# A minibinder against the strands and helices of Ribonuclease HI

A tryptophan sat on a strand of our target, Ribonuclease HI, with a second tryptophan two places along and helices nearby. Let us follow a 92-residue minibinder against that surface. Every structure and binding effect here came from computation, not measurement.

The target: MKSINAYTDGSCLGNPGPGGWAVLLRYKNNEKELVGGELDTTNNRMELMAAIMALERLSEPCQIKLHTDSQYVRQGITEWMSGWVRRGWKTAAGDPVKNRDLWERLCAATQRHMVEWCWVKAHNGDSDNERVDVLARGQAMAQRSTVASR

The starting binder: QKIKFKIKKDDGYLKLKVKLKKPLSSEQMEKLFKISKKYNVIINLMRPSKDDDEVELSVFLMKADSDTSKEDLKEAFKKVKEFFKELVKKLE

Predicted complex (target, then binder):
Amino acid sequence: MKSINAYTDGSCLGNPGPGGWAVLLRYKNNEKELVGGELDTTNNRMELMAAIMALERLSEPCQIKLHTDSQYVRQGITEWMSGWVRRGWKTAAGDPVKNRDLWERLCAATQRHMVEWCWVKAHNGDSDNERVDVLARGQAMAQRSTVASR
Amino acid sequence: QKIKFKIKKDDGYLKLKVKLKKPLSSEQMEKLFKISKKYNVIINLMRPSKDDDEVELSVFLMKADSDTSKEDLKEAFKKVKEFFKELVKKLE
Repeated sequence: MKSINAYTDGSCLGNPGPGGWAVLLRYKNNEKELVGGELDTTNNRMELMAAIMALERLSEPCQIKLHTDSQYVRQGITEWMSGWVRRGWKTAAGDPVKNRDLWERLCAATQRHMVEWCWVKAHNGDSDNERVDVLARGQAMAQRSTVASR
Repeated sequence: QKIKFKIKKDDGYLKLKVKLKKPLSSEQMEKLFKISKKYNVIINLMRPSKDDDEVELSVFLMKADSDTSKEDLKEAFKKVKEFFKELVKKLE
């Protein structure tokens, strides 16, 4: 299996508002950047999208160290997932889980790989984490600028 | 590798939590992936801090709610024991 390092981040200008996500994939001496944006989204959705895209880009099973500073993603993976899966992606009160569409997609994507979640502190000075932060913010600003120029 | 583990019932699932003193090697990761498919279990591997080599492994084994019979629970614990023995062997 290939051993991949993935760095992910999401950004949103407003909540809701224009948002962006970014991924940096590293394999041996190769790297690849993935970016995207949405006009009307949230920070949590962009954080999820970044993780999803990092995993879905990989066409074969990989060992992947997936870096994120998102507490929302961390809490979902470590604390909430088992309850959501048991209840058919509903809360204890019976309501649909917020961002269910992305959580289901992330759950499926993680099962195709051997994922090691690497929780990082925001603004920790790591150059790769800072790089995806800049890329994600850049995409959010690009979405905002597209709307403004219309 | 020093291995600390805990089995607990959490939100309708039987979970195995394992704390490892060192990150897994690429070979150990591949072995772990193969046994996860053999036992049809979901594995989350987590590194809480990049400043610490400690790694936490969470294994979601099976549903264990109020509808689960005593016999099914006994069989689940037997499967957990077998999985754990194989896991320890692969991590050596």

At each step, a script mutated the best design so far, which I will call the parent. The starting binder had no reliably predicted placement on the target.

## The binder's sheet

The first step was K15T + I42S, and predicted engagement of the target waned. These mutations put small hydroxyl side chains on the binder's first and second strands. Neither design docked convincingly, so there were no contacts to explain the loss.

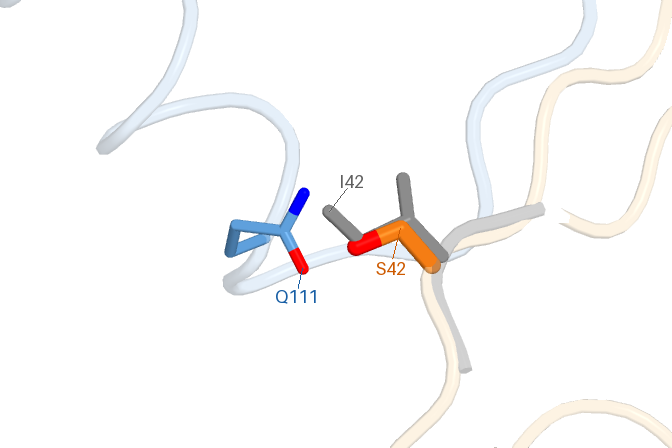
I42S beside target Q111, with the old side chain gray, the new one orange and the target blue. These views use one predicted model apiece and draw its polar contacts as dashes; the text goes by what most predictions agree on, which may be fewer bonds.

With S58R, the binder was predicted to bind far better, and this became the parent. It now had a defined placement, yet the new arginine on its third strand made no lasting contact with the target. Its benefit may have been indirect.

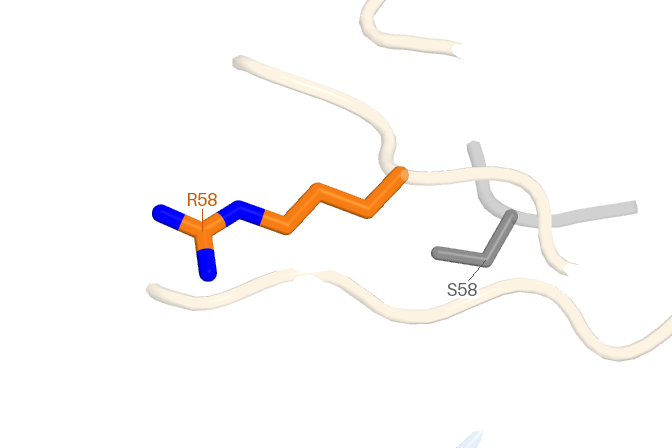
S58R, with the old binder laid onto the new pose and no target residue near enough to draw.

## The second strand and its neighbours

L32V + I42N was classed as strongly affinity-reducing in the prediction. Binder L32, in the first helix, had rested on target M114, and binder I42 against target C107 and Q111. The variant lost its defined placement. Shortening one hydrophobic side chain or making the other polar could each have been responsible.

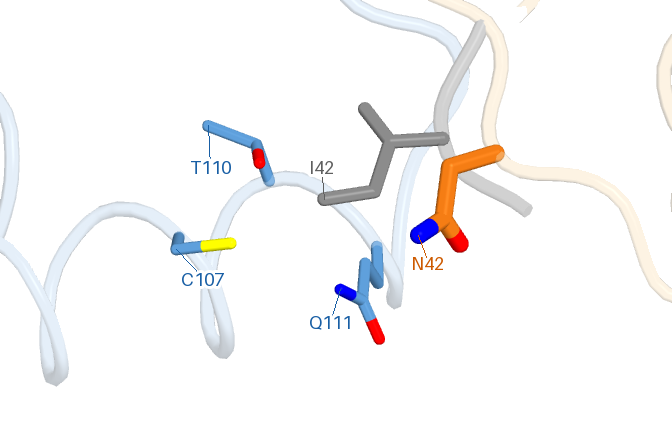
I42N beside target C107, T110 and Q111.

After R47E, the binder showed a large loss in predicted affinity relative to the parent. Binder R47 had formed a salt bridge with target E116 while its backbone hydrogen-bonded to that of target W117. Glutamate presumably turned attraction into repulsion right where the strands paired, and no dependable complex emerged.

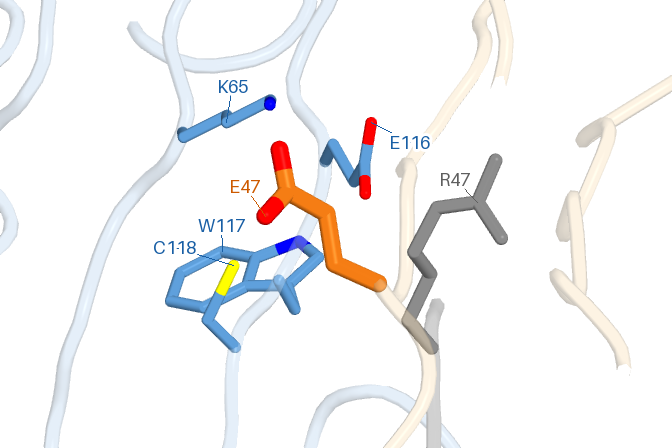
R47E laid onto the parent's pose, with target K65, E116, W117 and C118.

Given M46Q, the binder was expected to bind far worse. Binder M46 had lain against target T78 and W119. Glutamine offered similar length but a polar amide, probably a poor substitute for a thioether beside an aromatic ring, and the docking became uncertain.

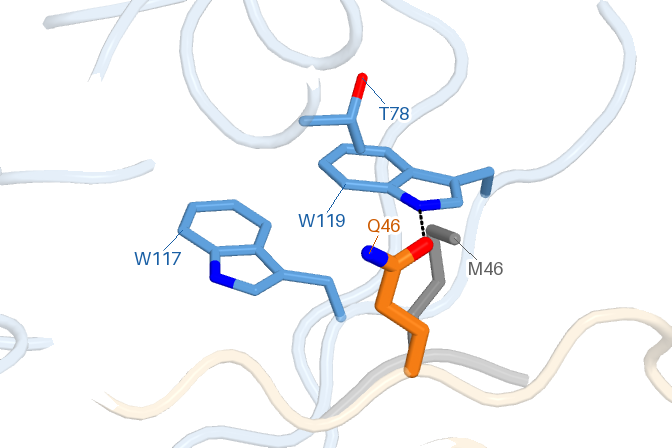
M46Q beside target T78, W117 and W119.

With I42T, computed affinity fell sharply. Here binder position 42 changed alone, and that sufficed to unsettle the complex. Threonine kept isoleucine's branching but was smaller and more polar, suggesting that the patch at target C107 and Q111 needed hydrophobic bulk.

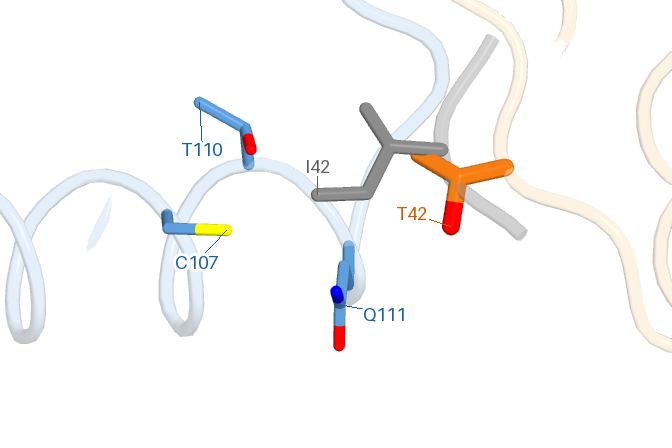
I42T beside target C107, T110 and Q111.

## Around target Q111

Modelled engagement by the S25T + A64V variant waned steeply. Both were binder loop positions: S25 had no consistent partner, whereas A64 had nestled against target Q111. Valine may have crowded that spot, but the variant gave no trustworthy structure, and the mutations were not separated.

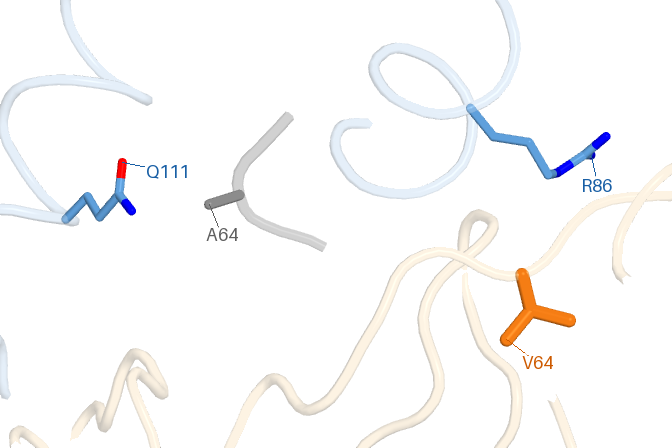
A64V laid onto the parent's pose, with target R86 and Q111.

When F33R + L45Y was made, the binder was predicted to bind far worse. Binder F33 had sat among target M1, P61, R112, H113 and M114. Binder L45 had leaned on target M114 and E116, pairing its backbone with target V115 and W117. A positive charge near target R112, or a bulky ring at the strand junction, could explain why the variant found no clear placement.

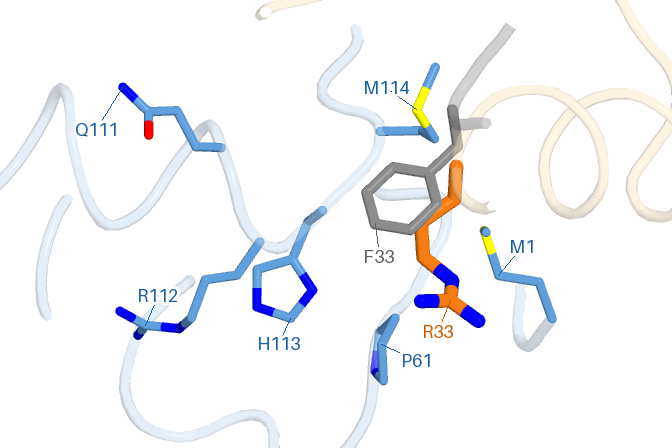
F33R among target M1, P61, Q111, R112, H113 and M114.

I42M + F77Y was classed as affinity-enhancing in the prediction and joined S58R in the parent. Binder M42 kept the contacts with target C107 and Q111 and also reached M81 and T110, as a longer, flexible hydrophobic chain might. Binder Y77, in the second helix, had no regular target contact, like the phenylalanine before it. Methionine seemed the likelier contributor, though it was never introduced alone.

Elsewhere, binder Y13 gained a hydrogen bond to the backbone of target I77 and settled against target T78. At target Q111, binder A64 exchanged packing for a backbone hydrogen bond, while binder N40 lost its hydrogen bond.

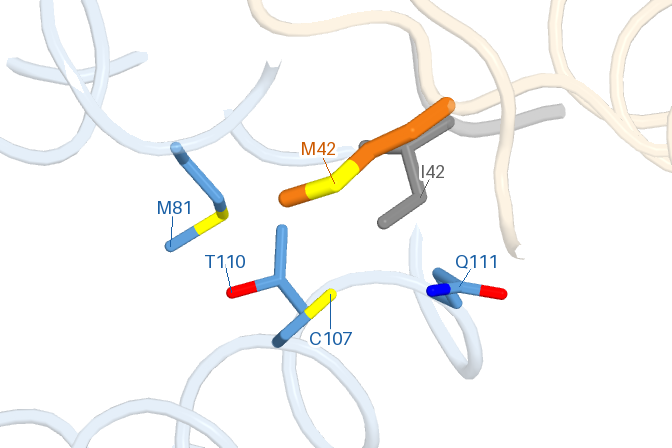
I42M beside target M81, C107, T110 and Q111.

## The start of the first helix

After S25T + M29G, the binder showed a loss in predicted affinity. Binder residue 25 only grazed target Q63 either way. Binder M29 had covered target Q63 and M114, whereas glycine merely brushed them and target M1, and may also have loosened the helix. Binder Y13 lost its new contacts, and binder R47 came near the similarly charged target K65.

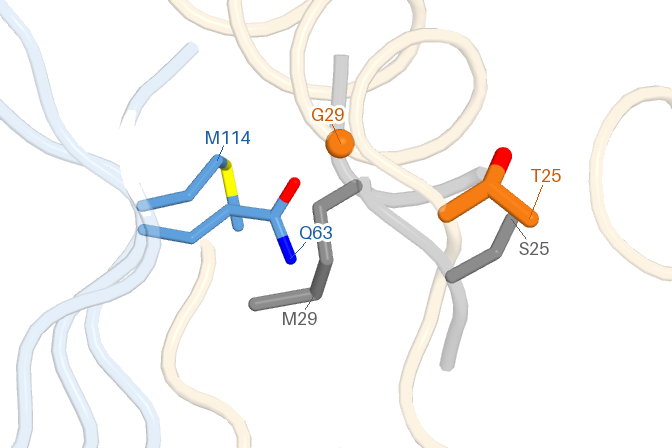
M29G and S25T beside target Q63 and M114.

Given S26D + S66D, the binder was expected to bind worse. Binder residue 26 traded a hydrogen bond with the backbone of target M1 for one with target Q63, and loop residue 66 gave up its faint touch on target V85. Binder M42 also lost target M81, and binder Y13 its recent gains. The replacement bond apparently did not compensate.

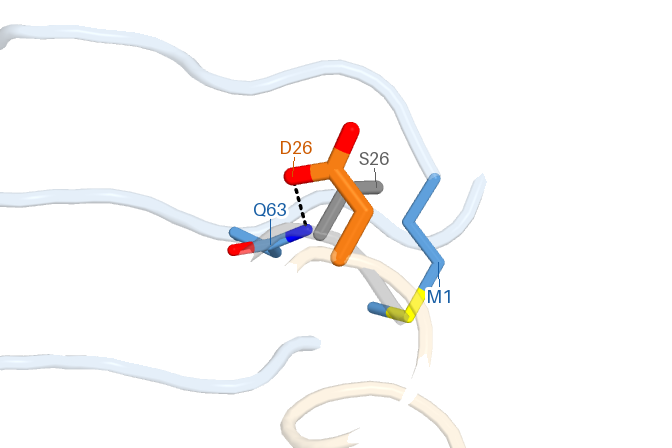
S26D beside target M1 and Q63.

## The strands and a connecting loop

With R47E, now tried on the newer parent, computed affinity again dropped sharply. Arginine had still supplied the salt bridge to target E116 and backbone pairing with target W117, and glutamate again left no credible docking. The broader packing at binder M42 seemingly could not offset the charge reversal.

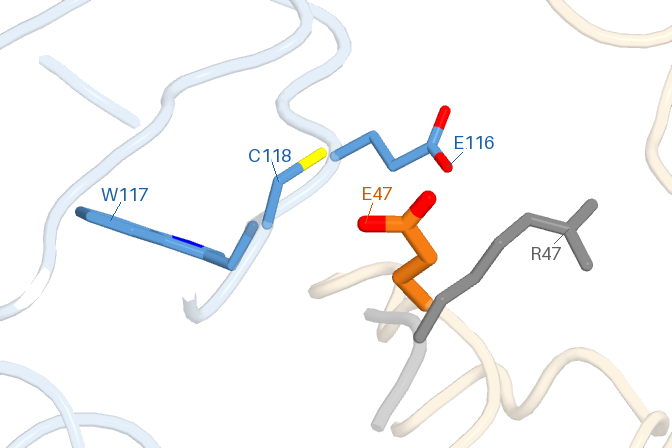
R47E beside target E116, W117 and C118.

Predicted engagement by the M42I + R58N variant waned greatly. Binder M42 had reached from target M81 to Q111, and binder R58 had lain near target R74, hardly an attractive pairing. The variant could not be placed reliably. Since isoleucine had supported docking in the earlier parent, suspicion fell mainly on losing arginine, although this step did not isolate it.

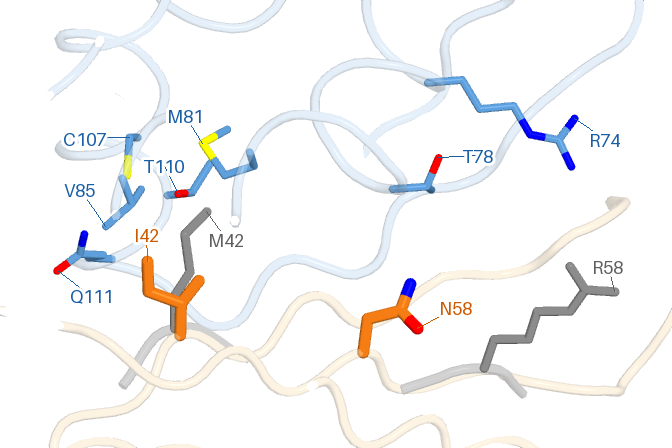
M42I and R58N with target residues including R74, T78, M81, C107 and Q111.

With D52P, the binder was predicted to bind worse. Neither residue at this binder loop position held on to the target. Still, binder D11 lost its backbone hydrogen bond to target R86, and binder Y13 lost its bond to target I77 and its packing on T78. Proline's restricted backbone may have altered the sheet from a distance.

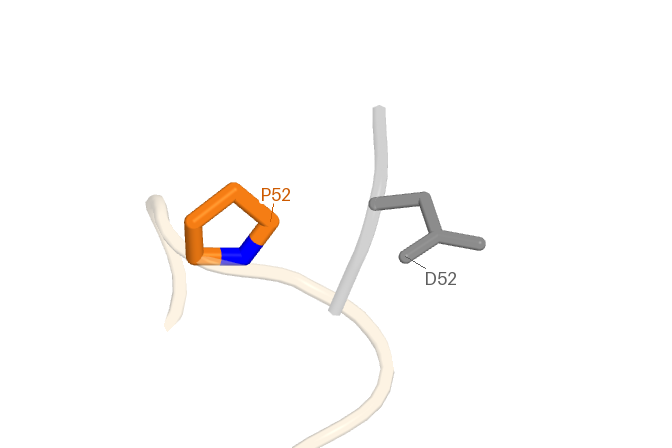
D52P, with the old binder laid onto the new pose and no target residue near enough to draw.

K15R + N44K was classed as strongly affinity-reducing in the prediction. Binder K15 had only skimmed target T78, but binder N44 had fitted against target I77 and W117, hydrogen-bonding to that tryptophan. A long, charged lysine probably suited this niche poorly, though either mutation could have contributed to the uncertain docking.

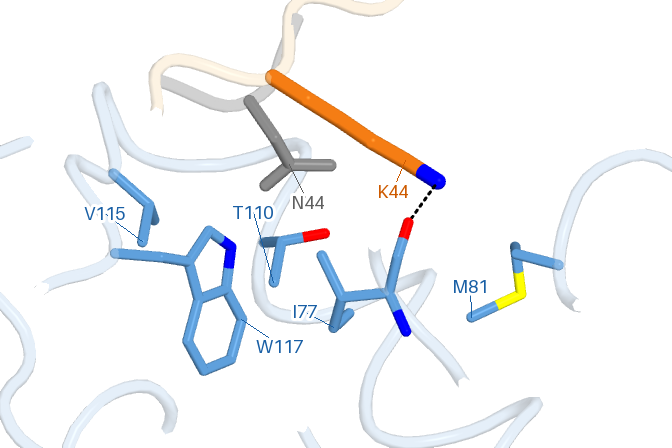
N44K among target I77, M81, T110, V115 and W117.

## The third strand and the helical flank

After P23L + R58D, the binder showed a large loss in predicted affinity. Binder loop residue 23 lost its slight contact with target K65, and binder D58 just grazed target T78 rather than pairing with target R74. The whole binder shifted: its Y13 met target R86, its K15 bonded to the backbone of target T78, and its F60 met target M81. Meanwhile, binder D11 lost its backbone bond to target S82, and binder Y13 its hold at target I77 and T78. The new contacts apparently counted for less than the old arrangement.

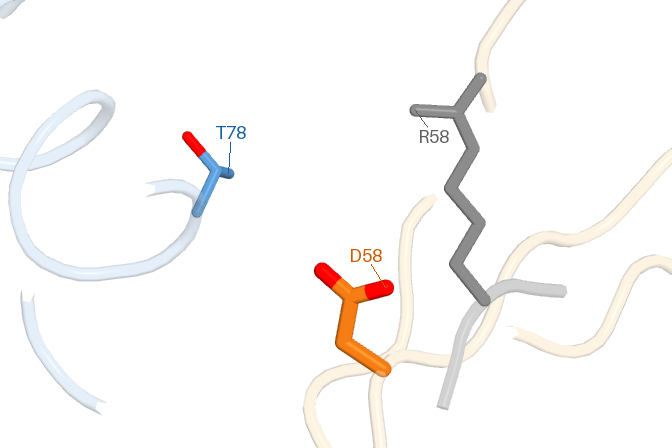
R58D beside target T78, with the old binder laid onto the new pose.

Given E30F, the binder was expected to bind far worse. Both side chains at this first-helix position lay against target M1, so the contacts did not explain the result.

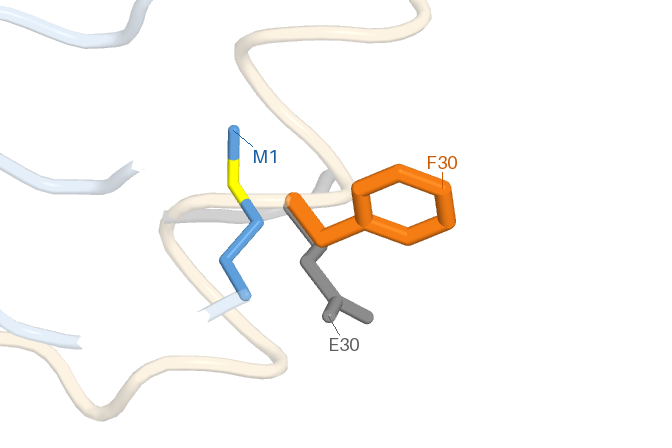
E30F beside target M1.

With R58Y, computed affidity decreased greatly. Tyrosine removed the like-charge pairing with target R74 and rested on target T78, while binder R47 gained packing on target C118 and a backbone bond with target W119. However, binder D11 again lost its bond to target S82, and binder Y13 its hold at target I77 and T78. Designs with serine, asparagine, aspartate or tyrosine here all trailed their arginine counterparts, suggesting that arginine supported the overall placement in a way its own contacts did not reveal.

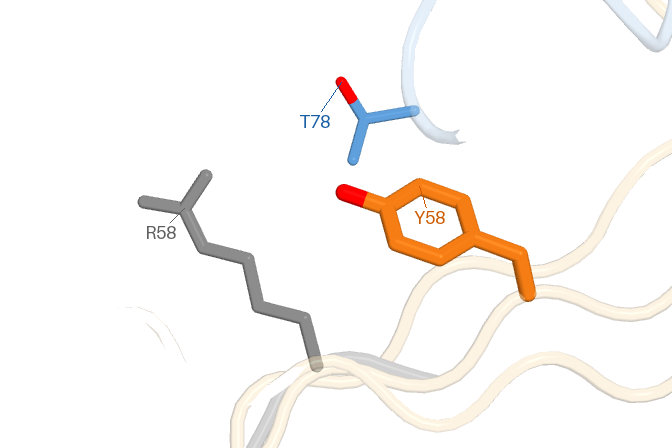
R58Y beside target T78, with the old binder laid onto the new pose.

## The whole interface

The best design carried I42M + S58R + F77Y. Its interface was modelled with confidence, and it was predicted to bind far better than the start.

Its sequence: QKIKFKIKKDDGYLKLKVKLKKPLSSEQMEKLFKISKKYNVMINLMRPSKDDDEVELRVFLMKADSDTSKEDLKEAYKKVKEFFKELVKKLE

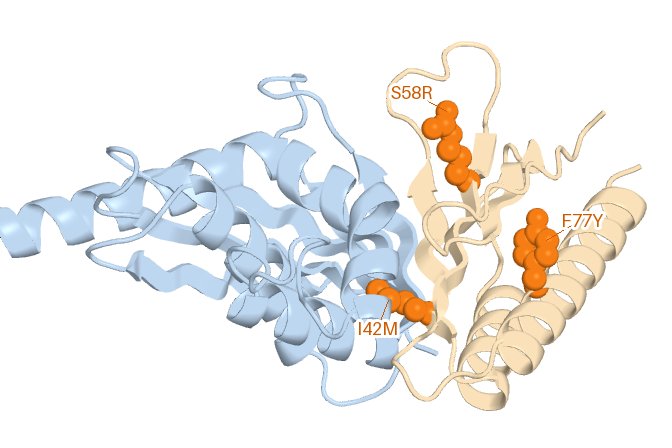
The final complex, with the target pale blue, the binder pale orange and side chains that differ from the start as orange spheres.

So what did this target want? The predictions favored a binder strand whose L45 and R47 paired backbones with target V115 and W117. Along that strand, they favored a sizeable hydrophobic residue at 42 facing target C107 and Q111, a compact hydrogen-bonding residue at 44 beside target W117, methionine at 46 against the tryptophans, and a positive charge at 47 opposite target E116.

On one flank, they favored hydrophobic binder M29, L32 and F33 around target M114. On the other, the binder loop from D11 to Y13 hydrogen-bonded to the target's helical surface, with binder F60 and M62 packed nearby. They also favored keeping binder R58, E30 and a small residue at 64. The preferences at binder positions 29, 32, 33, 44, 45 and 64 rested on paired mutations and were therefore less certain.

The predictions disfavored small polar residues at binder position 42, an amide at 46, an acid at 47 and proline at 52. They also cautioned against replacing a residue such as R58 merely because its contacts looked unhelpful.